# Residue swaps in a minibinder against a RimJ/RimL family N-acetyltransferase

The target was a RimJ/RimL family protein N-acetyltransferase from Stella.

Target sequence: MPQPELLTSRLRLRIRTLADVEPMVAMDTDPEVRRFLGPVDPDEHRAQVTAHITDGEPDFWAIERRERPGLIGLATIRPRPDGLGNQVTWRLAREAWGEGLATEAAAALVRHAEATPGYGPLVAIIDPGNAASIAVARRIGMVPIGEGVFYGGPRILYGFAPTAATDQSP

Starting binder sequence: SDEAALAAEIQRYAVERTARKKEHPDEPTPTLSEVFEMFLPGVRKRFPGLSDRALRNILEMTLPPAQ

Here is the predicted structure of the unmutated complex.
Amino acid sequence: MPQPELLTSRLRLRIRTLADVEPMVAMDTDPEVRRFLGPVDPDEHRAQVTAHITDGEPDFWAIERRERPGLIGLATIRPRPDGLGNQVTWRLAREAWGEGLATEAAAALVRHAEATPGYGPLVAIIDPGNAASIAVARRIGMVPIGEGVFYGGPRILYGFAPTAATDQSP
Amino acid sequence: SDEAALAAEIQRYAVERTARKKEHPDEPTPTLSEVFEMFLPGVRKRFPGLSDRALRNILEMTLPPAQ
């Protein structure tokens, strides 16, 4: 079993299948979803999504509502090649915005990572103008821990500060 | 590590590409697939243990989307 299904009160985070390719392309070619990611060629994006699914790329979760199946978003944890940690990402199709679902999905990923041996520190890399994603990062307990150039431009690095719980090991 | 060194090289390329786009906005931006093919021969020679999938993942996590 490559990765577990994650459940929240309203969401199921599951492994993607090839049936998710076109919903992913539709979501990710929406200009409002791409506002802070820049444009994407739909055919190249389709090929990329298909390759991730057929290659069995770990820790890519389709987000769907428990009561109505069908992809409404994507959440991921991916190790950074630069060594900064494991990058957590979240995004939703526009139809699912405004219901607190991105926070719910991101929180589920954080809980999963905390419960799973072998994950390093979690980070998020957020455009400073992306107030919605910044709000999600803060709601799941992340704080700004740095800034730098990522994806060709300036970004804020979010992570977790040490807490009393993390400081209470043996 | 080898992946971190490669990621740093690709980040420098990404920054240079972003700057070049501002100076030459009509030049087409290479696709992710085109950049993958640009790096692949050198990566295979310098990092023979690095899979094509690993290179693709590094590019995805370092480059901006096509612009």
């Amino acid at each position: 079993m490559p990765q577990p299904e994650l459940l929240t009160s309203r969401l199921r985070l599951r492994i993607r299948t090839l049936a998710d390719v076109e919903p992913m392309v539709a979501m990710d070619t929406d200009p409002e979803v791409r506002r802070f990611l820049g444009p994407v060629d739909p055919d190249e994006h389709r090929a990329q999504v298909t390759a991730h699914i057929t290659d069995g790329e770990p820790d890519f979760w389709a987000i769907e509502r428990r009561e109505r199946p069908g992809l409404i978003g994507l959440a991921t944890i991916r190790p950074r090649p630069d060594g900064l940690g494991n990058q957590v990402t979240w995004r939703l199709a526009r139809e699912a915005w405004g219901e607190g679902l991105a926070t719910e999905a991101a929180a589920a990923l954080v809980r999963h990572a905390e419960a799973t041996p072998g994950y390093g520190p979690l980070v998020a890399i957020i455009d400073p103008g992306n107030a919605a994603s910044i709000a999600v990062a803060r709601r799941i307990g992340m704080v700004p821990i740095g800034e730098g150039v990522f994806y060709g431009g300036p970004r804020i690095l979010y992570g977790f500060a040490p807490t009393a719980a993390t400081d209470q090991s043996p | 590590s080898d992946e971190a060194a490669l990621a740093a090289e690709i980040q420098r390329y990404a920054v240079e590409r972003t700057a070049r786009k501002k100076e030459h906005p009509d030049e087409p931006t290479p696709t992710l697939s085109e950049v993958f093919e640009m790096f692949l021969p050198g990566v295979r020679k310098r990092f023979p243990g690095l899979s094509d999938r690993a290179l693709r993942n590094i590019l995805e996590m370092t480059l901006p989307p096509a612009q």

All structures and binding effects described here came from computation, not from experiment.

(1) The first variant combined E60R and P64G. Binder E60, in helix 3, had hydrogen-bonded to target Q48 and H52 and formed a salt bridge with R78, while P64, in the binder's tail, lay against target Y151. The modelled interaction became much weaker, and no reliable binding arrangement emerged. Arginine probably repelled target R78, and glycine may have loosened the tail.

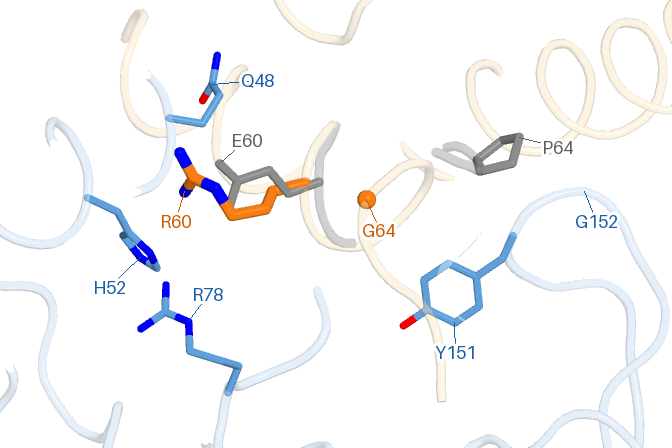
E60R and P64G near target Q48, H52, R78 and Y151, with old side chains gray, new ones orange and target residues blue. In every panel, a dashed line is a polar contact in that particular model; only those that persist from model to model count as bonds in the text.

(2) P65N and Q67R changed tail residues that had rested on target L37 and grazed target P39, respectively. The modelled interaction strengthened, and this variant became the parent sequence. N65 hydrogen-bonded to the target backbone at L37 and P39, while R67 lay against target Y151 and bonded through its backbone to R34. Helix 1 also gained contacts at target F150 and G152. Either swap may have helped by anchoring the tail.

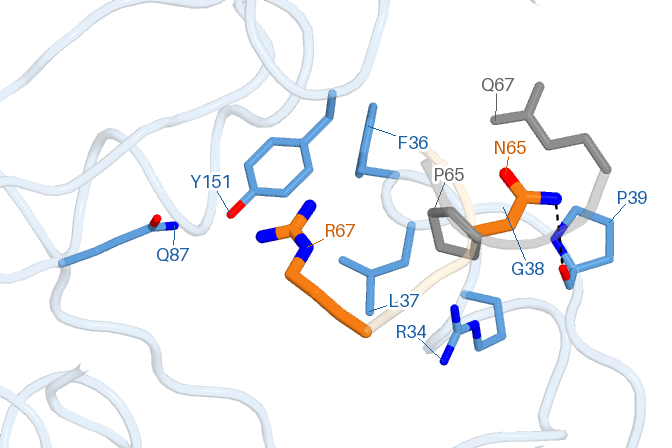
P65N and Q67R near target R34, L37, P39 and Y151, with the old binder overlaid on the new pose.

(3) T62K and A66Y replaced residues whose backbones hydrogen-bonded to the target: T62, ending helix 3, to Y151, and A66, in the tail, to Q48. The result was a far weaker modelled interaction, with no dependable pose. The larger side chains may have prevented the close approach that backbone bonds require.

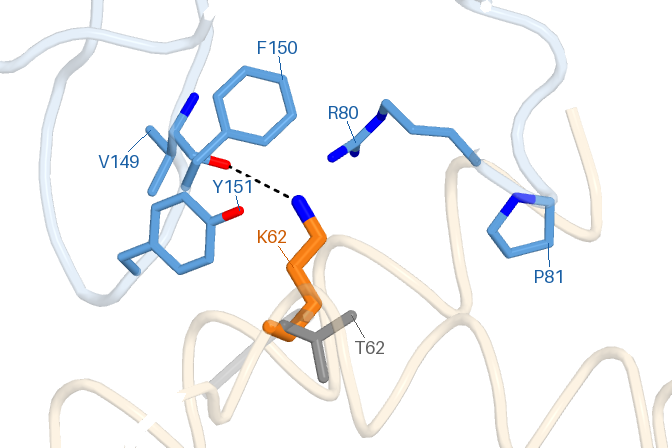
T62K beside target R80, P81 and Y151.

(4) Q11I was paired with R67Y. Q11, in helix 1, had contacted target V149 and F150 and hydrogen-bonded to the G152 backbone; R67 had engaged target R34 and Y151. The modelled interaction weakened sharply. I11 only brushed target P81 and D82, and Y67 moved to target E44. Isoleucine's inability to form side-chain hydrogen bonds plausibly contributed, as did the tail's lost bond to target L37.

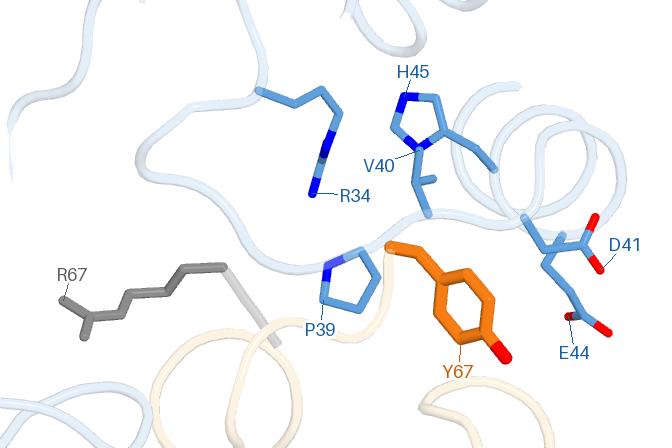
R67Y near target R34, P39 and E44, with the old binder overlaid on the new pose.

(5) Q11Y altered the same contact with target V149 to G152, and L32Y replaced a helix 2 residue that skimmed target E44 and Q48. The modelled interaction was much weaker, and the binder could not be placed with confidence. Tyrosine may have been too bulky at position 11, although the two effects were not separated.

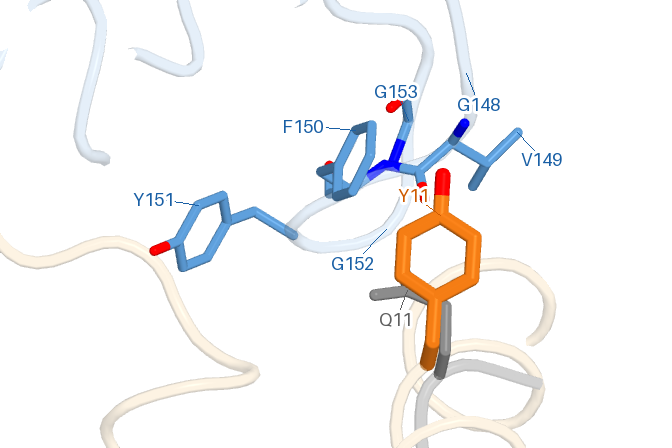
Q11Y near target V149, F150 and G152, with the variant overlaid on the earlier pose.

(6) A14L enlarged a helix 1 residue lying just within reach of target G152, while E60D shortened the acid that engaged target Q48, H52 and R78. This greatly weakened the modelled interaction and left no convincing pose. Crowding by leucine and the shorter reach of aspartate were both possible causes.

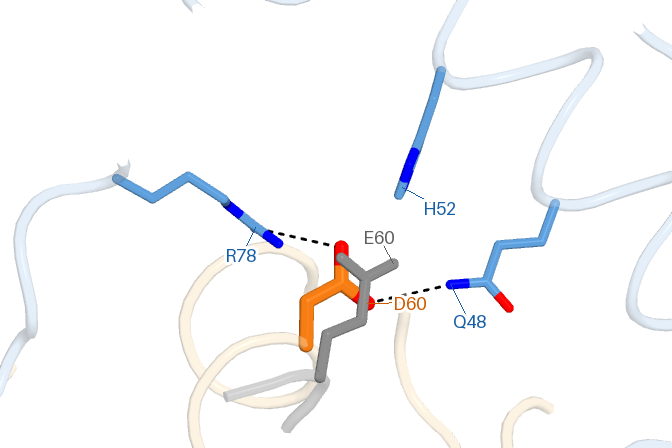
E60D beside target Q48, H52 and R78.

(7) E60D was next combined with A7E, at a helix 1 position that rested on target P81. Again the modelled interaction was far weaker. D60 still engaged target H52 and R78 but lost the bond to Q48, and E7 sat close to target D82. Shortened reach and repulsion between the neighbouring acids probably both counted against it.

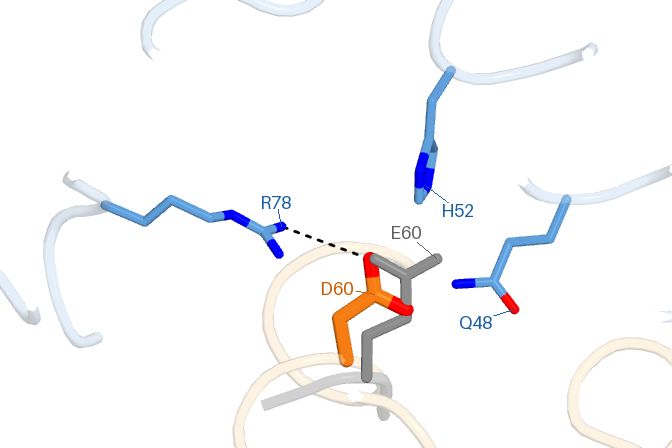
E60D with target Q48, H52 and R78.

(8) P64Y and N65M replaced the tail proline against target Y151 and the asparagine bonded to target L37 and P39. A large drop in modelled interaction strength followed. The pose shifted: Y64 scarcely reached target Y151, M65 settled against L37 and Y151, and binder A66 and R67 lost their hydrogen bonds. The new hydrophobic contacts apparently did not compensate for a displaced tail.

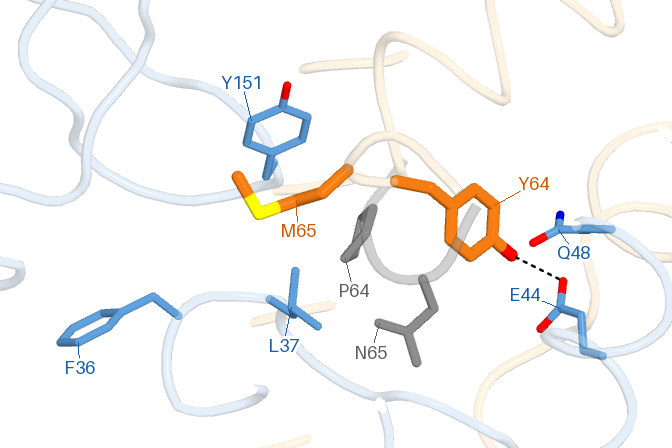
P64Y and N65M near target L37, Q48 and Y151, with the old binder overlaid on the new pose.

(9) V15M changed a helix 1 contact with target G152, and M61E changed the helix 3 residue nestled among target R78, P79, R80, P81 and Q87. The modelled interaction became far weaker, with no reliable pose. Despite its arginines, this patch probably offered mainly nonpolar packing surface, where burying a carboxylate would be costly.

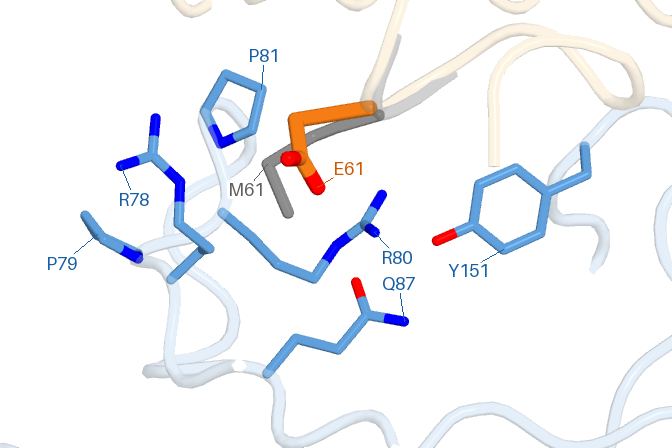
M61E among target R78, R80, P81 and Q87.

(10) E3H and A14I altered helix 1 residues that only grazed target P81 and G152, respectively. The modelled interaction weakened greatly, and the binder's placement became uncertain. Such marginal contacts did not explain the loss, though the earlier A14L variant was also consistent with limited room at position 14.

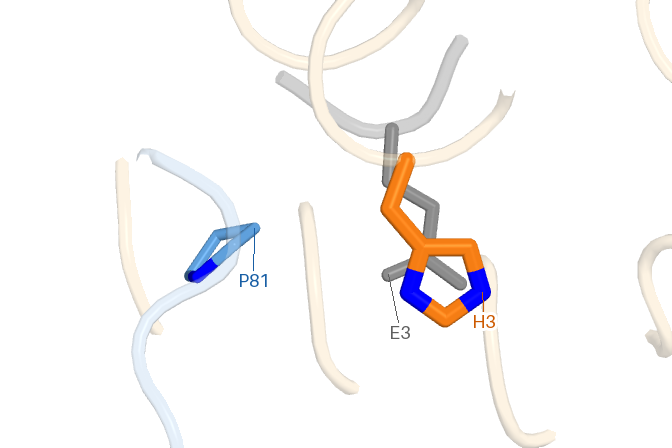
E3H beside target P81.

(11) T18N, in helix 1, and S33Y, in helix 2, replaced residues hydrogen-bonded to the target's G152 backbone and E44, respectively. The modelled interaction was essentially unchanged, and the parent sequence was retained. N18 preserved the bond to target G152, and Y33 reached target E44 through its backbone, which probably explained the tolerance.

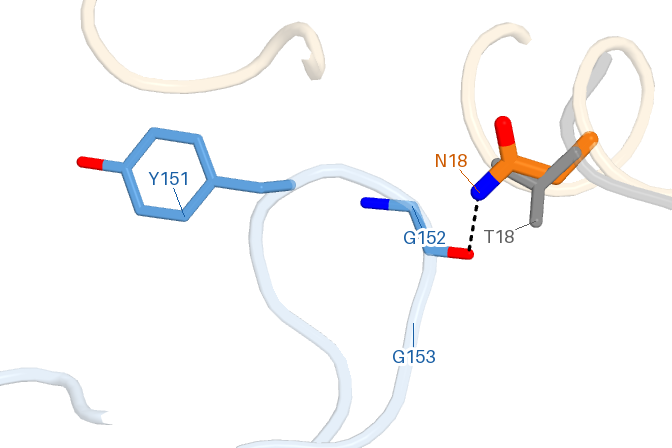
T18N beside target Y151, G152 and G153.

(12) I58L changed a helix 3 contact with target P81, and N65T changed the tail's link to target L37, G38 and P39. The modelled interaction got weaker. L58 still touched target P81, but T65 traded the asparagine's contacts for a backbone bond to target R34, and binder Q11 lost hold of F150 and G152. These losses offered a likely explanation without singling out either swap.

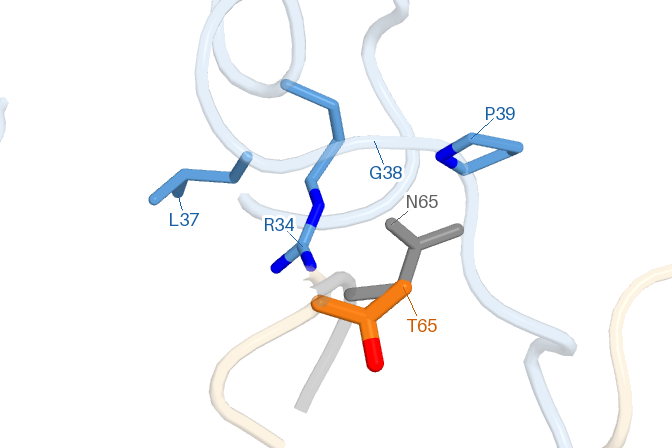
N65T near target R34, L37, G38 and P39.

(13) Q11E placed an acid at the position facing target V149, F150 and G152, while I58V trimmed the residue on target P81. The modelled interaction grew stronger, and both swaps entered the parent sequence. E11 kept the packing and hydrogen-bonded to the backbone of target Y151 as well as G152, plausibly because a carboxylate readily accepts bonds from backbone amides. V58 stayed on target P81, to which binder A4 gained a backbone bond.

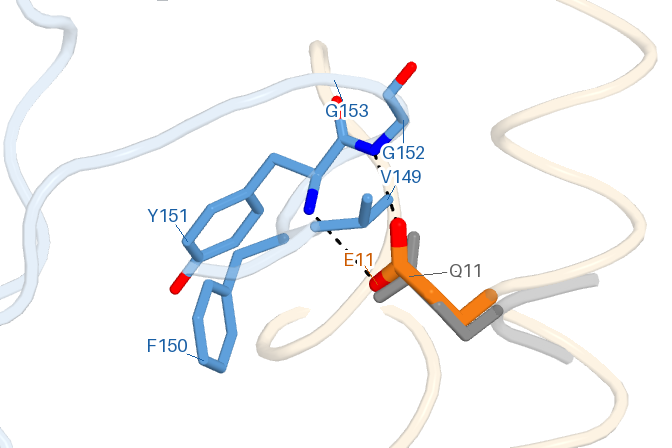
Q11E beside target V149, F150, Y151 and G152.

(14) V15I and P64H replaced residues lying against target G152 and Y151, respectively. This variant had a much weaker modelled interaction. I15 added contact with target V149, but H64 only skimmed P39 and Y151, and the tail lost hydrogen bonds to target P39 and Q48. As in the glycine and tyrosine variants, removing proline's constraint may have disturbed the tail.

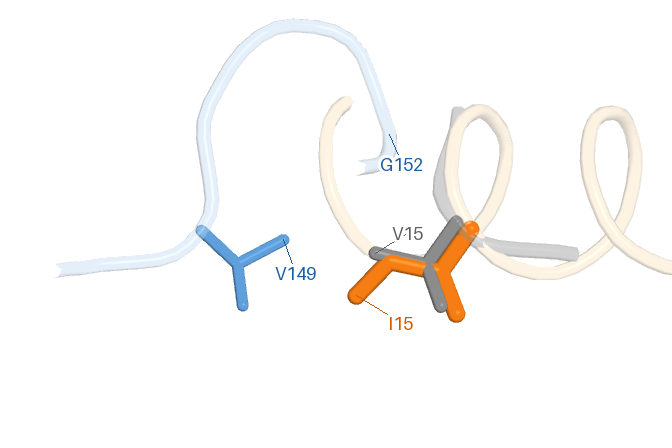
V15I beside target V149 and G152.

(15) L32V shortened a residue that brushed target E44 and Q48, and M61F replaced the methionine against target R78, R80, P81 and Q87. The modelled interaction strengthened, making this the parent sequence. F61 occupied the same patch, where its flat ring may have suited the proline and arginine side chains. V32 bonded through its backbone to target E44, and binder R53 gained a salt bridge with D55. These changes apparently outweighed lost hydrogen bonds to target Q48 and P39, though neither swap was tested alone.

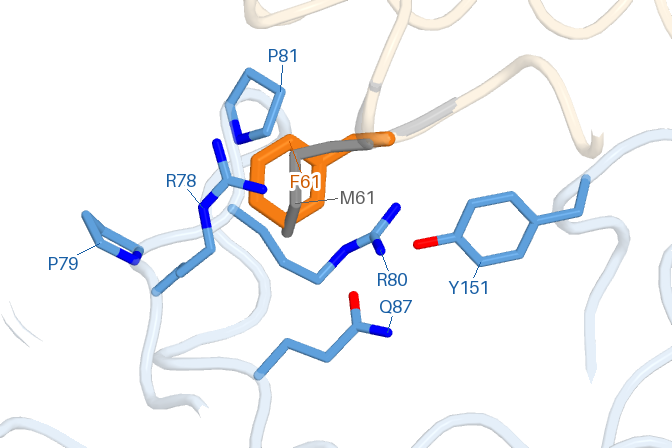
M61F among target R78, R80, P81 and Q87.

(16) R53Y and F61I changed helix 3, where R53 had formed salt bridges with target D55 and E57 and F61 had covered the patch around target P81. The modelled interaction was far weaker, and no trustworthy pose was found. Tyrosine lacked the complementary charge, and β-branched isoleucine may have fitted less well than methionine or phenylalanine.

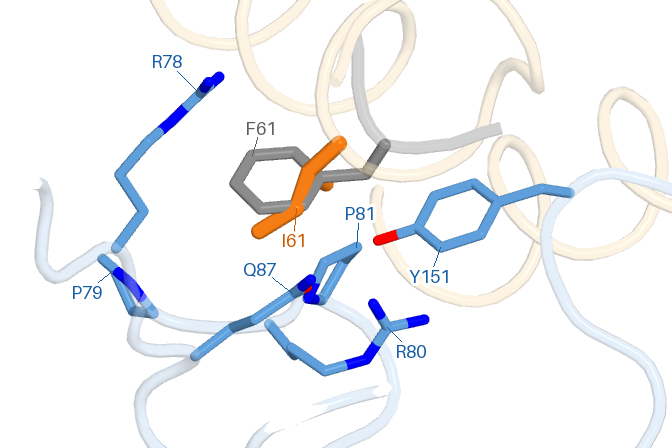
F61I among target R78, R80, P81 and Q87.

(17) E60Q neutralized the residue contacting target Q48, H52 and R78, while L63F enlarged a tail residue that hardly reached target Y151. The modelled interaction weakened substantially. Q60 merely rested against target H52, F63 found no stable partner, and the tail lost contacts with target R34, L37 and Q48. The missing salt bridge to target R78 was a likely contributor.

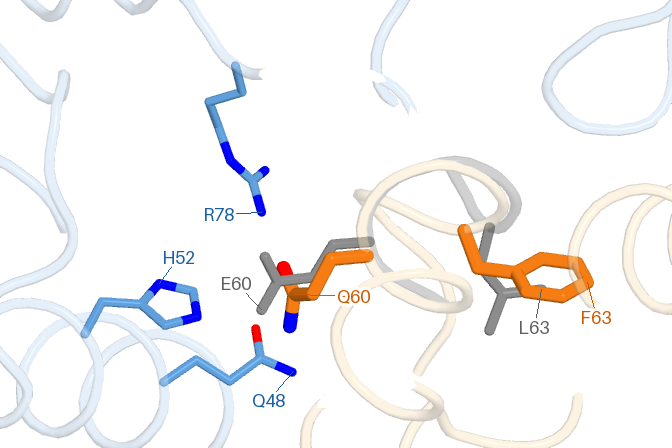
E60Q and L63F, shown with target Q48, H52 and R78.

(18) E60Q was also paired with N57A, so that both helix 3 residues bonded to target R78 were replaced. The modelled interaction became much weaker, without a credible pose. The combination probably left target R78 short of polar partners.

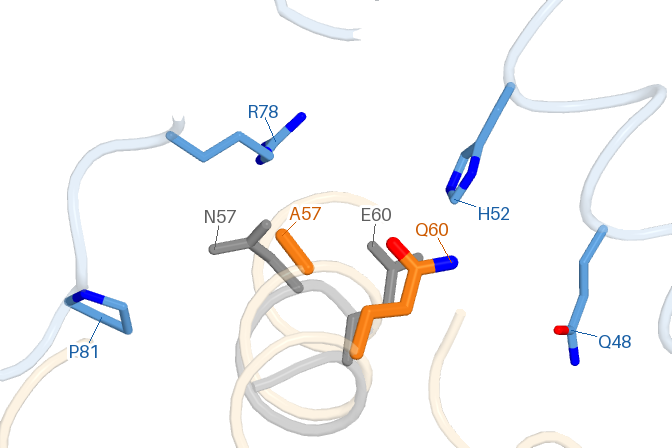
N57A and E60Q near target Q48, H52, R78 and P81.

The best design was variant 15, which carried Q11E, L32V, I58V, M61F, P65N and Q67R. Its interface was predicted with confidence, and its modelled interaction was far stronger than that of the starting binder.

Final binder sequence: SDEAALAAEIERYAVERTARKKEHPDEPTPTVSEVFEMFLPGVRKRFPGLSDRALRNVLEFTLPNAR

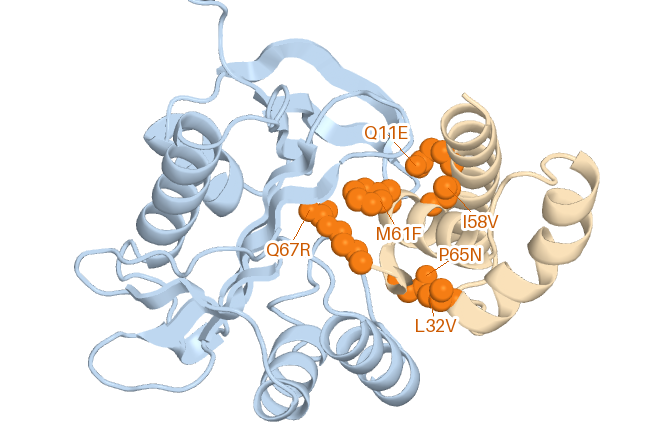
The final complex, with the target pale blue, the binder pale orange and side chains differing from the start as orange spheres.

Because all swaps came in pairs, preferences at single positions remained inferences. In helix 3, the predictions favored glutamate at 60 facing target H52 and R78, and phenylalanine or methionine at 61 against target R78, R80, P81 and Q87. These were supported by binder R53 opposite target D55 and E57, N57 at target R78, and a compact hydrophobic residue at 58 on target P81. In helix 1, they favored glutamate at 11 to bond with the backbone of target Y151 and G152. Helix 2 held target E44 partly through its backbone and tolerated some change, while the preferred tail combined P64, N65 and R67 near target R34, L37 and Y151. The predictions disfavored variants that shortened, neutralized or reversed the acid at 60, replaced P64, or put glutamate or isoleucine at 61. The same held for large hydrophobic residues at 11 or 14 and for an acid at 7 beside target D82.